# Side-chain replacements in an antibody Fv against a DUF2188 protein

The target is a DUF2188 domain-containing protein from Campylobacterota: MSRVSVSKHEKGWQAKVAGNERASKVCSTQAECREYGIELAKKNNAEFTLHGRNGQIREKNSYGNDPRSIKG

The starting antibody Fv: VH: EVQLVESGGGLVKPGGSLRLSCAASGFDFSEDFMHWVRQTPEKRLEWVATIDPDGDNKYFPDSVKGRFTISRDNAKNSLYLQMNSLRAEDTAVYYCARLDFIYIGGEPINMVVWGQGTTVTVSS VL: DIVMTQTPLSLSVTPGQPASISCKSSQRLSEDGGDSDLNWYLQKPGQSPQLLIYYASYRASGVPDRFSGSGSGTDFTLKISRVEAEDVGVYYCMQDYENPLTFGGGTKVEIK

Modelled complex:
């Protein structure tokens, strides 16, 4: 199963497919790249991983579902 | 079941060294960022160290940088904290923890896990 | 470093009554258009901390719906709609927006 990651980039954020040297998209905001990355992961039936500004994993999703639909 | 168990705490004199261990079970340890967090006698929580899944990147606050190092052995599902040049202010309960993502294999899963802690006392 | 300030330091609550805890950060905890990287933990007596709320407002798995989080920017609130005996302990907010990760000073909740 392929993987799509959104992570901090020198010029903002990037969405990248595992194994590629180049980002599929560079974004000015994390939110823009998250949206793009989720769509890309769904299209490729891939795992999605979102990294915070500090590099840590904040979300991991096998087809882009958002666990934040559960609110307190 | 997901479990983290710390060990290696004890009493040590200022300037001394101690190595903490954390045994992980019930999850794919090799895929997760791992952390050490300590709780002081005053009950304040302080982050101490982070290591990425491959062990390539390690992160520390200024208060311990240069004195502590973090490592992992993914074959043994083990996390370590090497503490050198210990000071009285390092006295705390040390927890290992998985803090930083929410996994969804079609269901919401609480990915945050803390161990029971191991006590480090630094005193003369 | 991001300073996290919790108030009050302690609460004494009659069972069944609501409780509210404030957490203020010294800077914004979100990216533009993103969720706030603000978490709430409960440490029950004799236990290690456990996650209650992530992204300011999402309940962790297994957390009762009497717990709710709200807030954005730098001002965040945890509410317990009806305090029960099992809710006793120390509550902490924590930011994981940037390093170093930092915690609030804690709020002790007791039943009177």
């Amino acid at each position: 199963m392929s993987r799509v990651s959104v992570s901090k980039h020198e010029k903002g954020w990037q969405a990248k497919v595992a194994g590629n040297e180049r980002a599929s998209k560079v974004c000015s905001t994390q939110a823009e790249c998250r949206e793009y990355g989720i769509e890309l992961a769904k299209k490729n039936n891939a795992e999605f991983t979102l990294h915070g500004r500090n590099g840590q994993i904040r979300e991991k999703n096998s087809y882009g579902n958002d666990p934040r639909s559960i609110k307190g | 079941e997901v479990q983290l168990v710390e060990s290696g705490g004890g009493l040590v004199k200022p300037g001394g060294s101690l190595r903490l261990s954390c045994a992980a079970s019930g999850f794919d340890f090799s895929e997760d960022f791992m952390h050490w967090v300590r709780q002081t006698p005053e009950k304040r929580l302080e982050w101490v160290a982070t290591i990425d899944p491959d062990g390539d990147n390690k992160y520390f606050p200024d208060s311990v940088k240069g004195r502590f190092t973090i490592s992992r052995d993914n074959a043994k599902n083990s996390l370590y904290l090497q503490m050198n040049s210990l000071r009285a202010e390092d006295t705390a309960v040390y927890y290992c923890a998985r803090l930083d993502f929410i996994y969804i294999g079609g269901e919401p899963i609480n990915m945050v896990v803390w161990g029971q802690g191991t006590t480090v006392t630094v005193s003369s | 470093d991001i300073v996290m300030t919790q108030t009050p330091l302690s609460l004494s609550v009659t069972p069944g009554q609501p409780a509210s805890i404030s957490c203020k950060s010294s800077q914004r905890l979100s990216e533009d258009g993103g969720d706030s990287d603000l978490n709430w933990y409960l440490q029950k007596p004799g236990q290690s901390p456990q996650l209650l709320i992530y992204y300011a407002s999402y309940r962790a798995s297994g957390v009762p719906d009497r717990f709710s989080g709200s807030g954005s920017g730098t001002d965040f609130t945890l509410k317990i709609s009806r305090v029960e005996a099992e809710d006793v302990g120390v509550y902490y907010c924590m930011q994981d927006y940037e390093n170093p990760l930092t915690f609030g000073g804690g709020t002790k909740v007791e039943i009177k």

The site centres on target loop R53–I57 and the following strand, R58–S62, with W13 and Q30 nearby. The heavy chain lies mainly along target G55–K60, while the light chain brings acidic side chains to target R53 and R58. Numbering is sequential along each chain. Every structure here is a model, and every verdict on binding is a prediction drawn from it, not a measurement.

## 1. Light-chain E31→P

Light-chain E31, in CDR-L1, rests against target W13 and Q30 and forms a salt bridge with R53. With proline, the modelled interaction gets weaker, so the starting design stays. The mutant cannot be placed reliably; losing the charge or constraining the loop could be responsible.

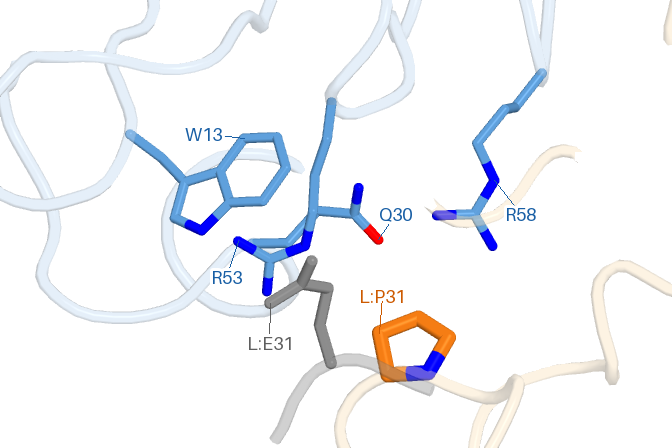
Light-chain E31→P near target W13, Q30 and R53, with the old side chain gray, the new one orange and target residues blue. Each close-up shows one of several predicted models, with close polar atoms joined by dashes; only those that persist from model to model count as bonds in the text.

## 2. Light-chain D35→W

Light-chain D35, also in CDR-L1, has no lasting contact with the target. Predicted binding is about the same, and aspartate stays. The pose shifts and tryptophan leans on target E59, but an aromatic ring may gain little from an acidic neighbour.

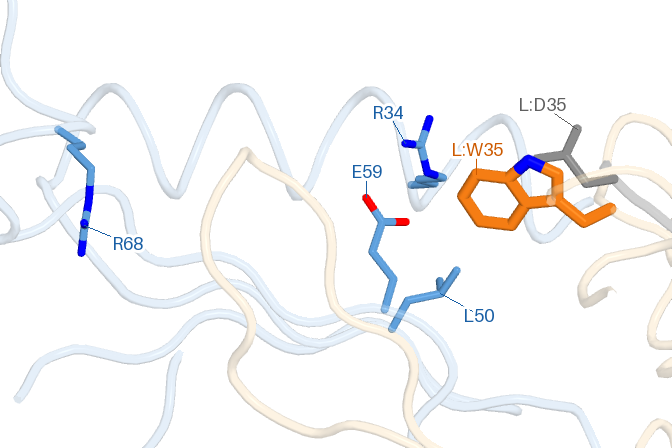
Light-chain D35→W with target R34, L50, E59 and R68.

## 3. Heavy-chain F33→I + light-chain E31→Y

Heavy-chain F33, in CDR-H1, covers target G55, Q56 and I57, while light-chain E31 meets target W13, Q30 and R53. This mutant is a poorer predicted binder and is dropped. Its pose is uncertain, and the loss of the phenyl ring cannot be separated from the loss of the acid.

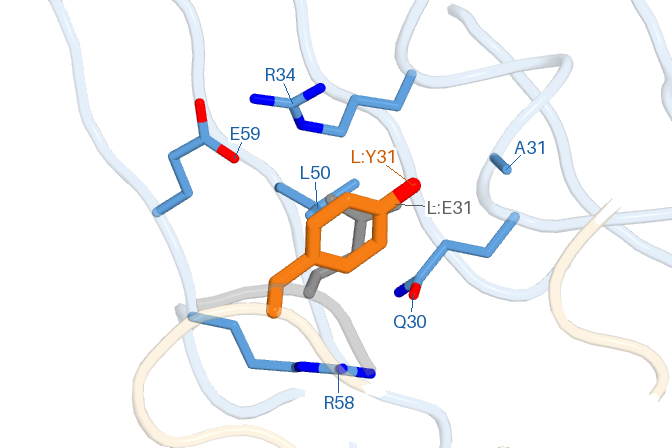
Light-chain E31→Y near target Q30, A31 and R58, with the old binder overlaid on the new pose.

## 4. Heavy-chain H35→A

Heavy-chain H35, in CDR-H1, only grazes target Q56. Alanine weakens the modelled interaction, so histidine remains. No dependable pose emerges. Histidine may support the neighbouring loops as well as offering a polar partner to the target.

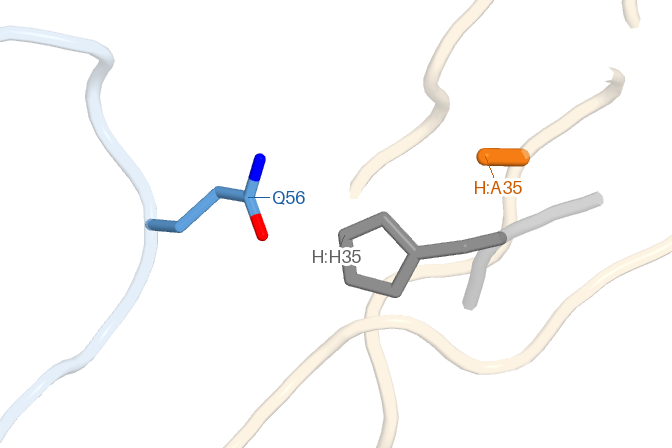
Heavy-chain H35→A beside target Q56.

## 5. Heavy-chain P108→D + light-chain R59→Y

Neither heavy-chain P108 in CDR-H3 nor light-chain R59 in CDR-L2 consistently reaches the target. The prediction hardly moves, and neither replacement is kept. Aspartate brushes target R68 and tyrosine finds no regular partner, suggesting that both positions are peripheral.

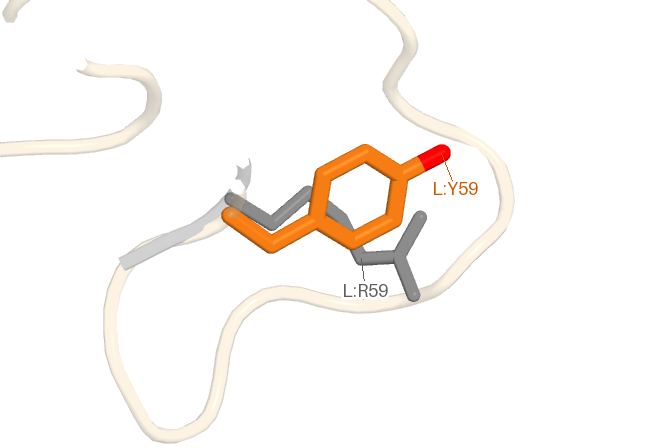
Light-chain R59→Y, with the old binder overlaid on the new pose and no target residue close enough to draw.

## 6. Heavy-chain Y103→F

Heavy-chain Y103, in CDR-H3, lies against target K60. Removing its hydroxyl leaves predicted binding level, and tyrosine stays. In a shifted pose, phenylalanine contacts target E59, K60 and N61 and forms backbone hydrogen bonds with K60 and S62. Neighbouring heavy-chain residues also gain contacts, so the contacts alone do not explain the result.

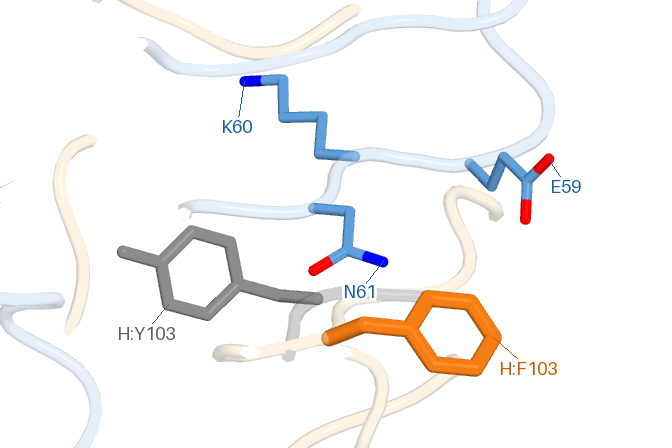
Heavy-chain Y103→F near target E59, K60 and N61, with the old binder overlaid on the new pose.

## 7. Heavy-chain E31→D

Heavy-chain E31, in CDR-H1, forms salt bridges with target R3 and K60. The modelled interaction is essentially unchanged, so the starting design stands. The shorter acid only skims target I57 and K60, while heavy-chain I102 and G105 pick up contacts with target K60 and N61, respectively. Either the bridges matter little or these gains offset them.

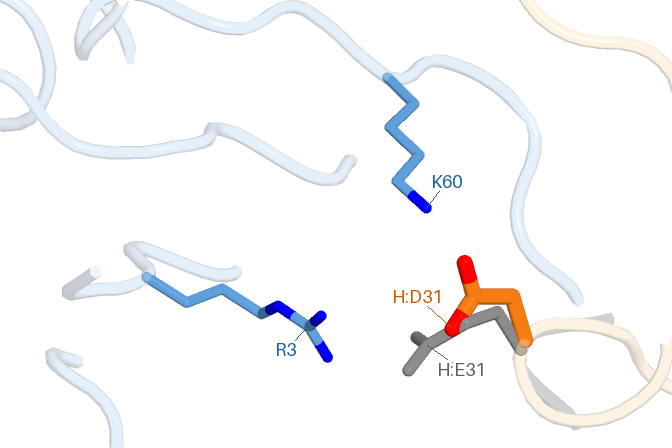
Heavy-chain E31→D with target R3 and K60.

## 8. Light-chain D37→E

Light-chain D37, in CDR-L1, sits against target R58 in a salt bridge. The modelled interaction gets stronger, and this mutant becomes the best design so far.

Glutamate keeps the bridge as the pose shifts, and heavy-chain I102 settles against target I57, E59 and K60. Heavy-chain E31 loses its bridge to target R3, and light-chain N99 its hydrogen bond to target N54. The extra methylene may preserve the charge pair while letting CDR-H3 fit more closely.

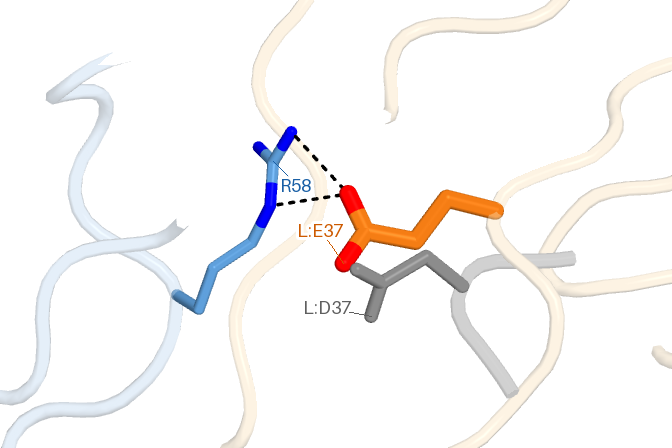
Light-chain D37→E beside target R58.

## 9. Light-chain E31→T + D32→L

Light-chain E31 engages target W13, Q30 and R53, and its neighbour D32 lightly touches target T29 and A31. The result is a far poorer predicted binder than the best design so far, and both acids stay. The model finds no reliable pose. Losing the R53 salt bridge fits all three mutants at light-chain position 31, although leucine may add its own cost.

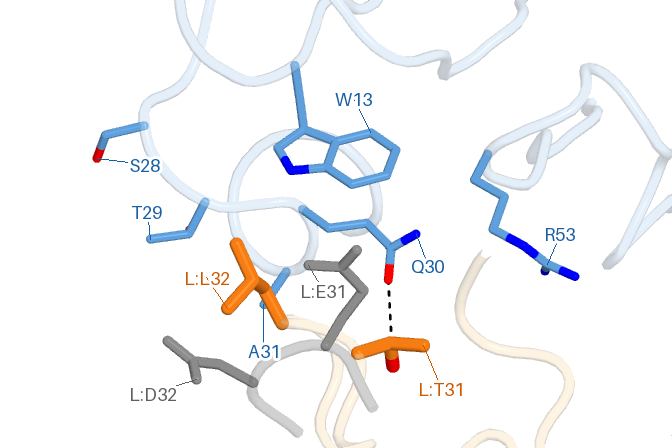
Light-chain E31→T + D32→L near target W13, T29, Q30, A31 and R53.

## 10. Light-chain N99→G + L101→N

In CDR-L3, light-chain N99 grazes target N54, and light-chain L101 grazes target N54 and Q56. Predicted binding weakens, and the pair is discarded. Both new residues make only faint contact with N54, and heavy-chain F33 slips off target I57. A more flexible loop or lost hydrophobic support could explain the decline.

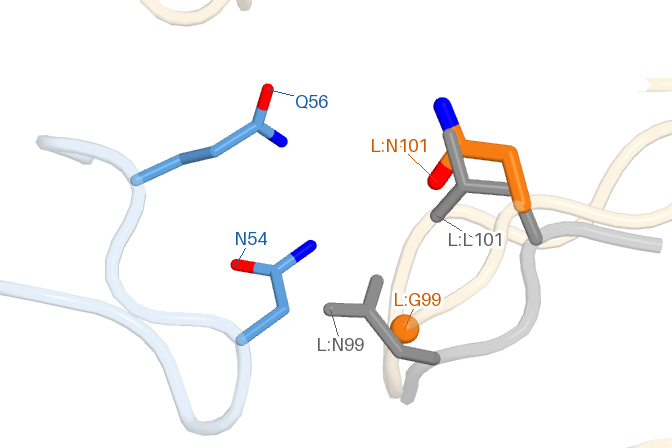
Light-chain N99→G + L101→N with target N54 and Q56.

## 11. Heavy-chain I102→L + Y103→R

Heavy-chain I102 lies across target I57–K60. Heavy-chain Y103 now rests on target E59 and pairs its backbone with R58 and K60. The modelled interaction gets much stronger, and both replacements are carried forward.

Leucine contacts target I57, R58 and K60, and arginine retains the backbone pairing. Heavy-chain L99, F101 and G105 gain backbone hydrogen bonds to target Q56, R58 and K60, respectively. Heavy-chain E31 loses its bridge to target K60, and heavy-chain F33 its contact with target I57. CDR-H3 probably aligns better with the target strand, but neither replacement can take sole credit.

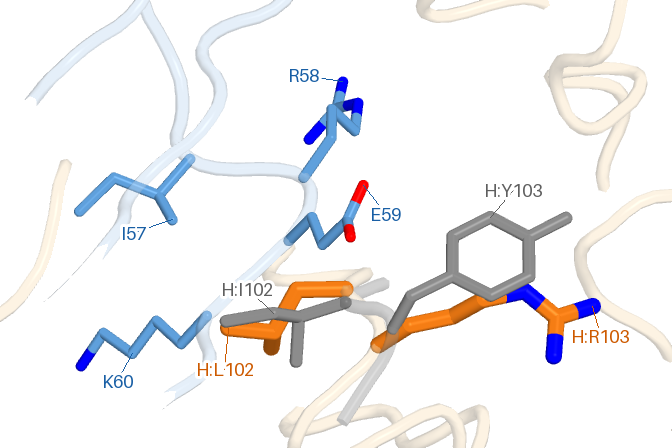
Heavy-chain I102→L + Y103→R along target I57–K60.

## 12. Heavy-chain R103→Y + I109→T

Heavy-chain R103 pairs with the backbone of target R58 and K60; I109, further along CDR-H3, has no persistent target contact. Predicted binding falls sharply, and the mutant is set aside. Tyrosine merely brushes target K60 and N61, and threonine finds no steady partner. The lost pairing points to position 103, though replacing isoleucine could also disturb the loop from within.

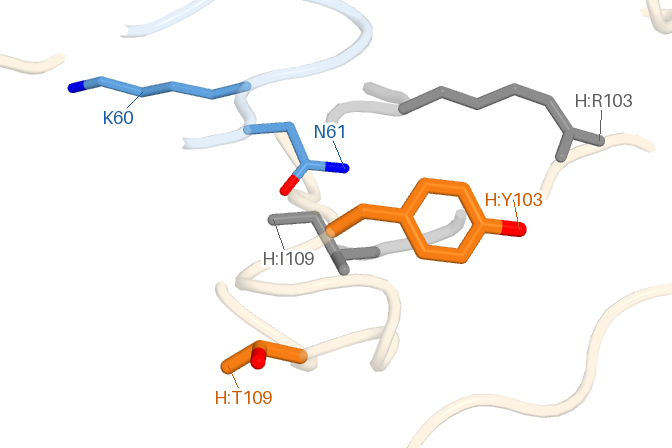
Heavy-chain R103→Y + I109→T with target K60 and N61, the old binder overlaid on the new pose.

## 13. Light-chain Y55→W

Light-chain Y55, in CDR-L2, makes only glancing contact with target R58 in the best design so far. The mutant is a comparable predicted binder and is not retained. Tryptophan touches R58 just as lightly, and heavy-chain L99 loses its bond to target Q56. The larger ring seems to find no useful extra surface.

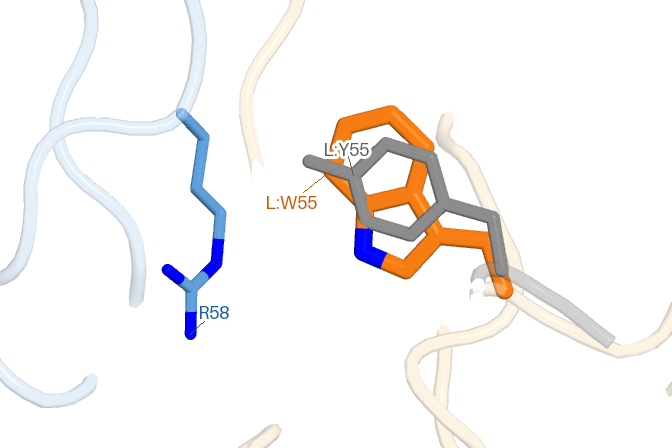
Light-chain Y55→W beside target R58.

## 14. Heavy-chain F101→Y

Heavy-chain F101, in CDR-H3, hydrogen-bonds through its backbone to target R58. The modelled interaction holds steady, and phenylalanine stays. Tyrosine keeps that bond and adds packing and another hydrogen bond to R58, which light-chain Y55 also engages. However, heavy-chain H35 and L99 lose their bonds to target Q56, so gains and losses may cancel.

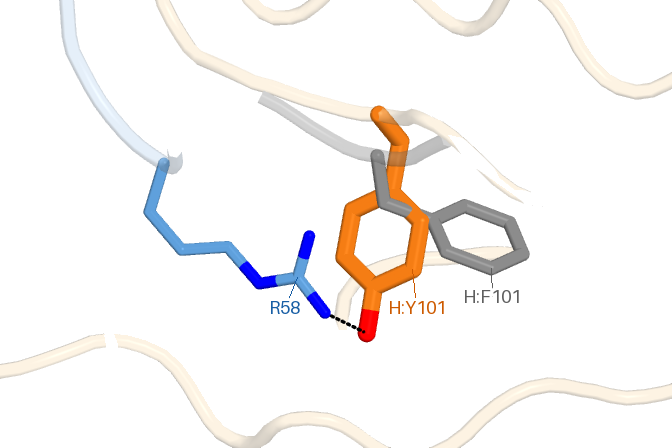
Heavy-chain F101→Y beside target R58.

## 15. Heavy-chain L102→G

Heavy-chain L102 nestles against target I57, R58 and K60. Glycine makes a poorer predicted binder, so leucine is kept. Only a faint contact with R58 survives, and heavy-chain L99 loses its bond to target Q56. This surface, with an isoleucine and the carbon stems of two basic residues, probably favors a hydrophobic side chain.

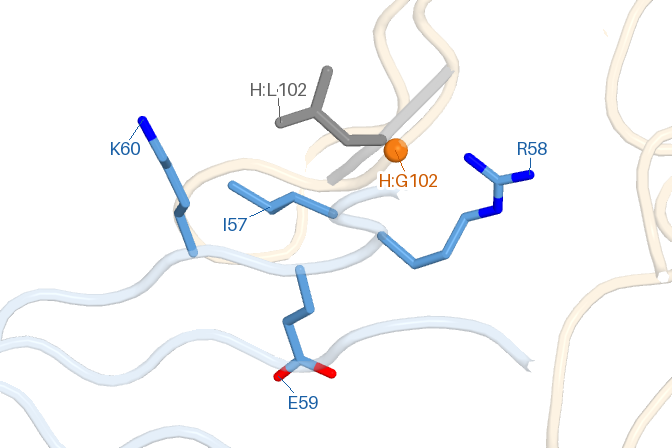
Heavy-chain L102→G along target I57–K60.

## 16. Heavy-chain G105→N

The backbone of heavy-chain G105, in CDR-H3, hydrogen-bonds to target K60 and N61. This mutant is a better predicted binder and becomes the best design so far. Asparagine preserves both bonds and adds one to the backbone of target S62, although heavy-chain L99 loses its bond to target Q56. The amide likely extends the loop's hold along the strand.

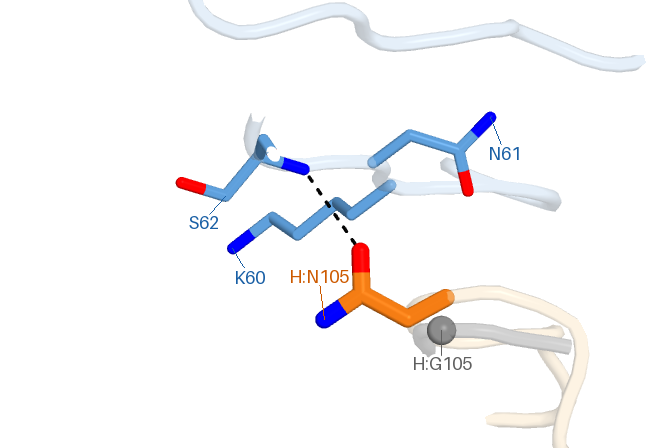
Heavy-chain G105→N with target K60, N61 and S62.

## 17. Heavy-chain F33→Y

Heavy-chain F33 now rests on target G55 and Q56. Predicted binding stays much the same, and phenylalanine remains. Tyrosine hydrogen-bonds to the backbone of target G55 and lies against Q56 and I57. The new bond may only repay the cost of taking the hydroxyl out of water.

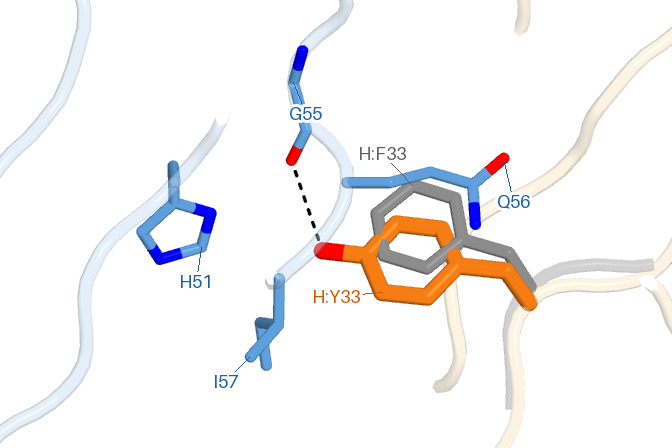
Heavy-chain F33→Y near target G55, Q56 and I57.

## The final design and what the target favors

Mutant 16 is the best overall and a far better predicted binder than the start, with a confidently modelled interface. It carries light-chain D37→E and heavy-chain I102→L + Y103→R + G105→N.

Final sequence: VH: EVQLVESGGGLVKPGGSLRLSCAASGFDFSEDFMHWVRQTPEKRLEWVATIDPDGDNKYFPDSVKGRFTISRDNAKNSLYLQMNSLRAEDTAVYYCARLDFLRINGEPINMVVWGQGTTVTVSS VL: DIVMTQTPLSLSVTPGQPASISCKSSQRLSEDGGDSELNWYLQKPGQSPQLLIYYASYRASGVPDRFSGSGSGTDFTLKISRVEAEDVGVYYCMQDYENPLTFGGGTKVEIK

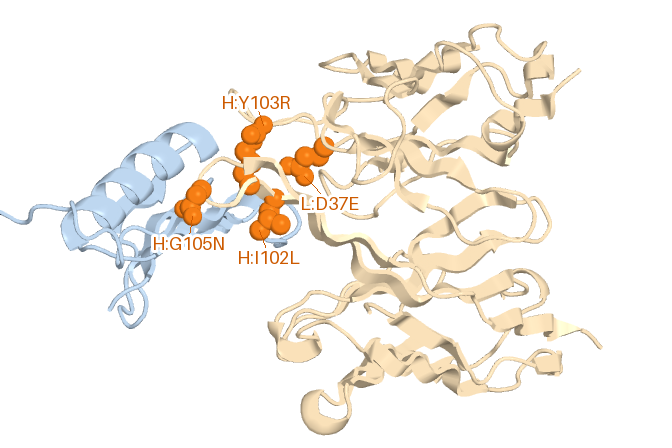
The final complex, with the target pale blue, the binder pale orange and side chains that differ from the start as orange spheres.

The predictions favor a CDR-H3 that pairs backbone to backbone with the target strand at R58 and K60. The preferred heavy-chain combination is hydrophobic L102 with R103, plus N105 to reach target S62. Arginine's modelled contacts run through its backbone, so the role of its side chain remains unexplained.

On the light chain, they favor an acid for each of two target arginines: E31 for R53, and E37, in preference to the shorter aspartate, for R58. Light-chain Y97 adds packing and a hydrogen bond at target R53, and light-chain D96 another salt bridge at target R58, though neither is varied here. Near target G55 and Q56, heavy-chain position 33 accepts phenylalanine or tyrosine, and heavy-chain H35 supplies a hydrogen bond to Q56.

The predictions argue against removing the light-chain E31 acid, cutting back heavy-chain H35 or L102, and introducing light-chain N99→G + L101→N or heavy-chain R103→Y + I109→T. Tryptophan at light-chain 35 or 55 and an added hydroxyl at heavy-chain 33 or 101 bring no predicted benefit, even where they add contacts.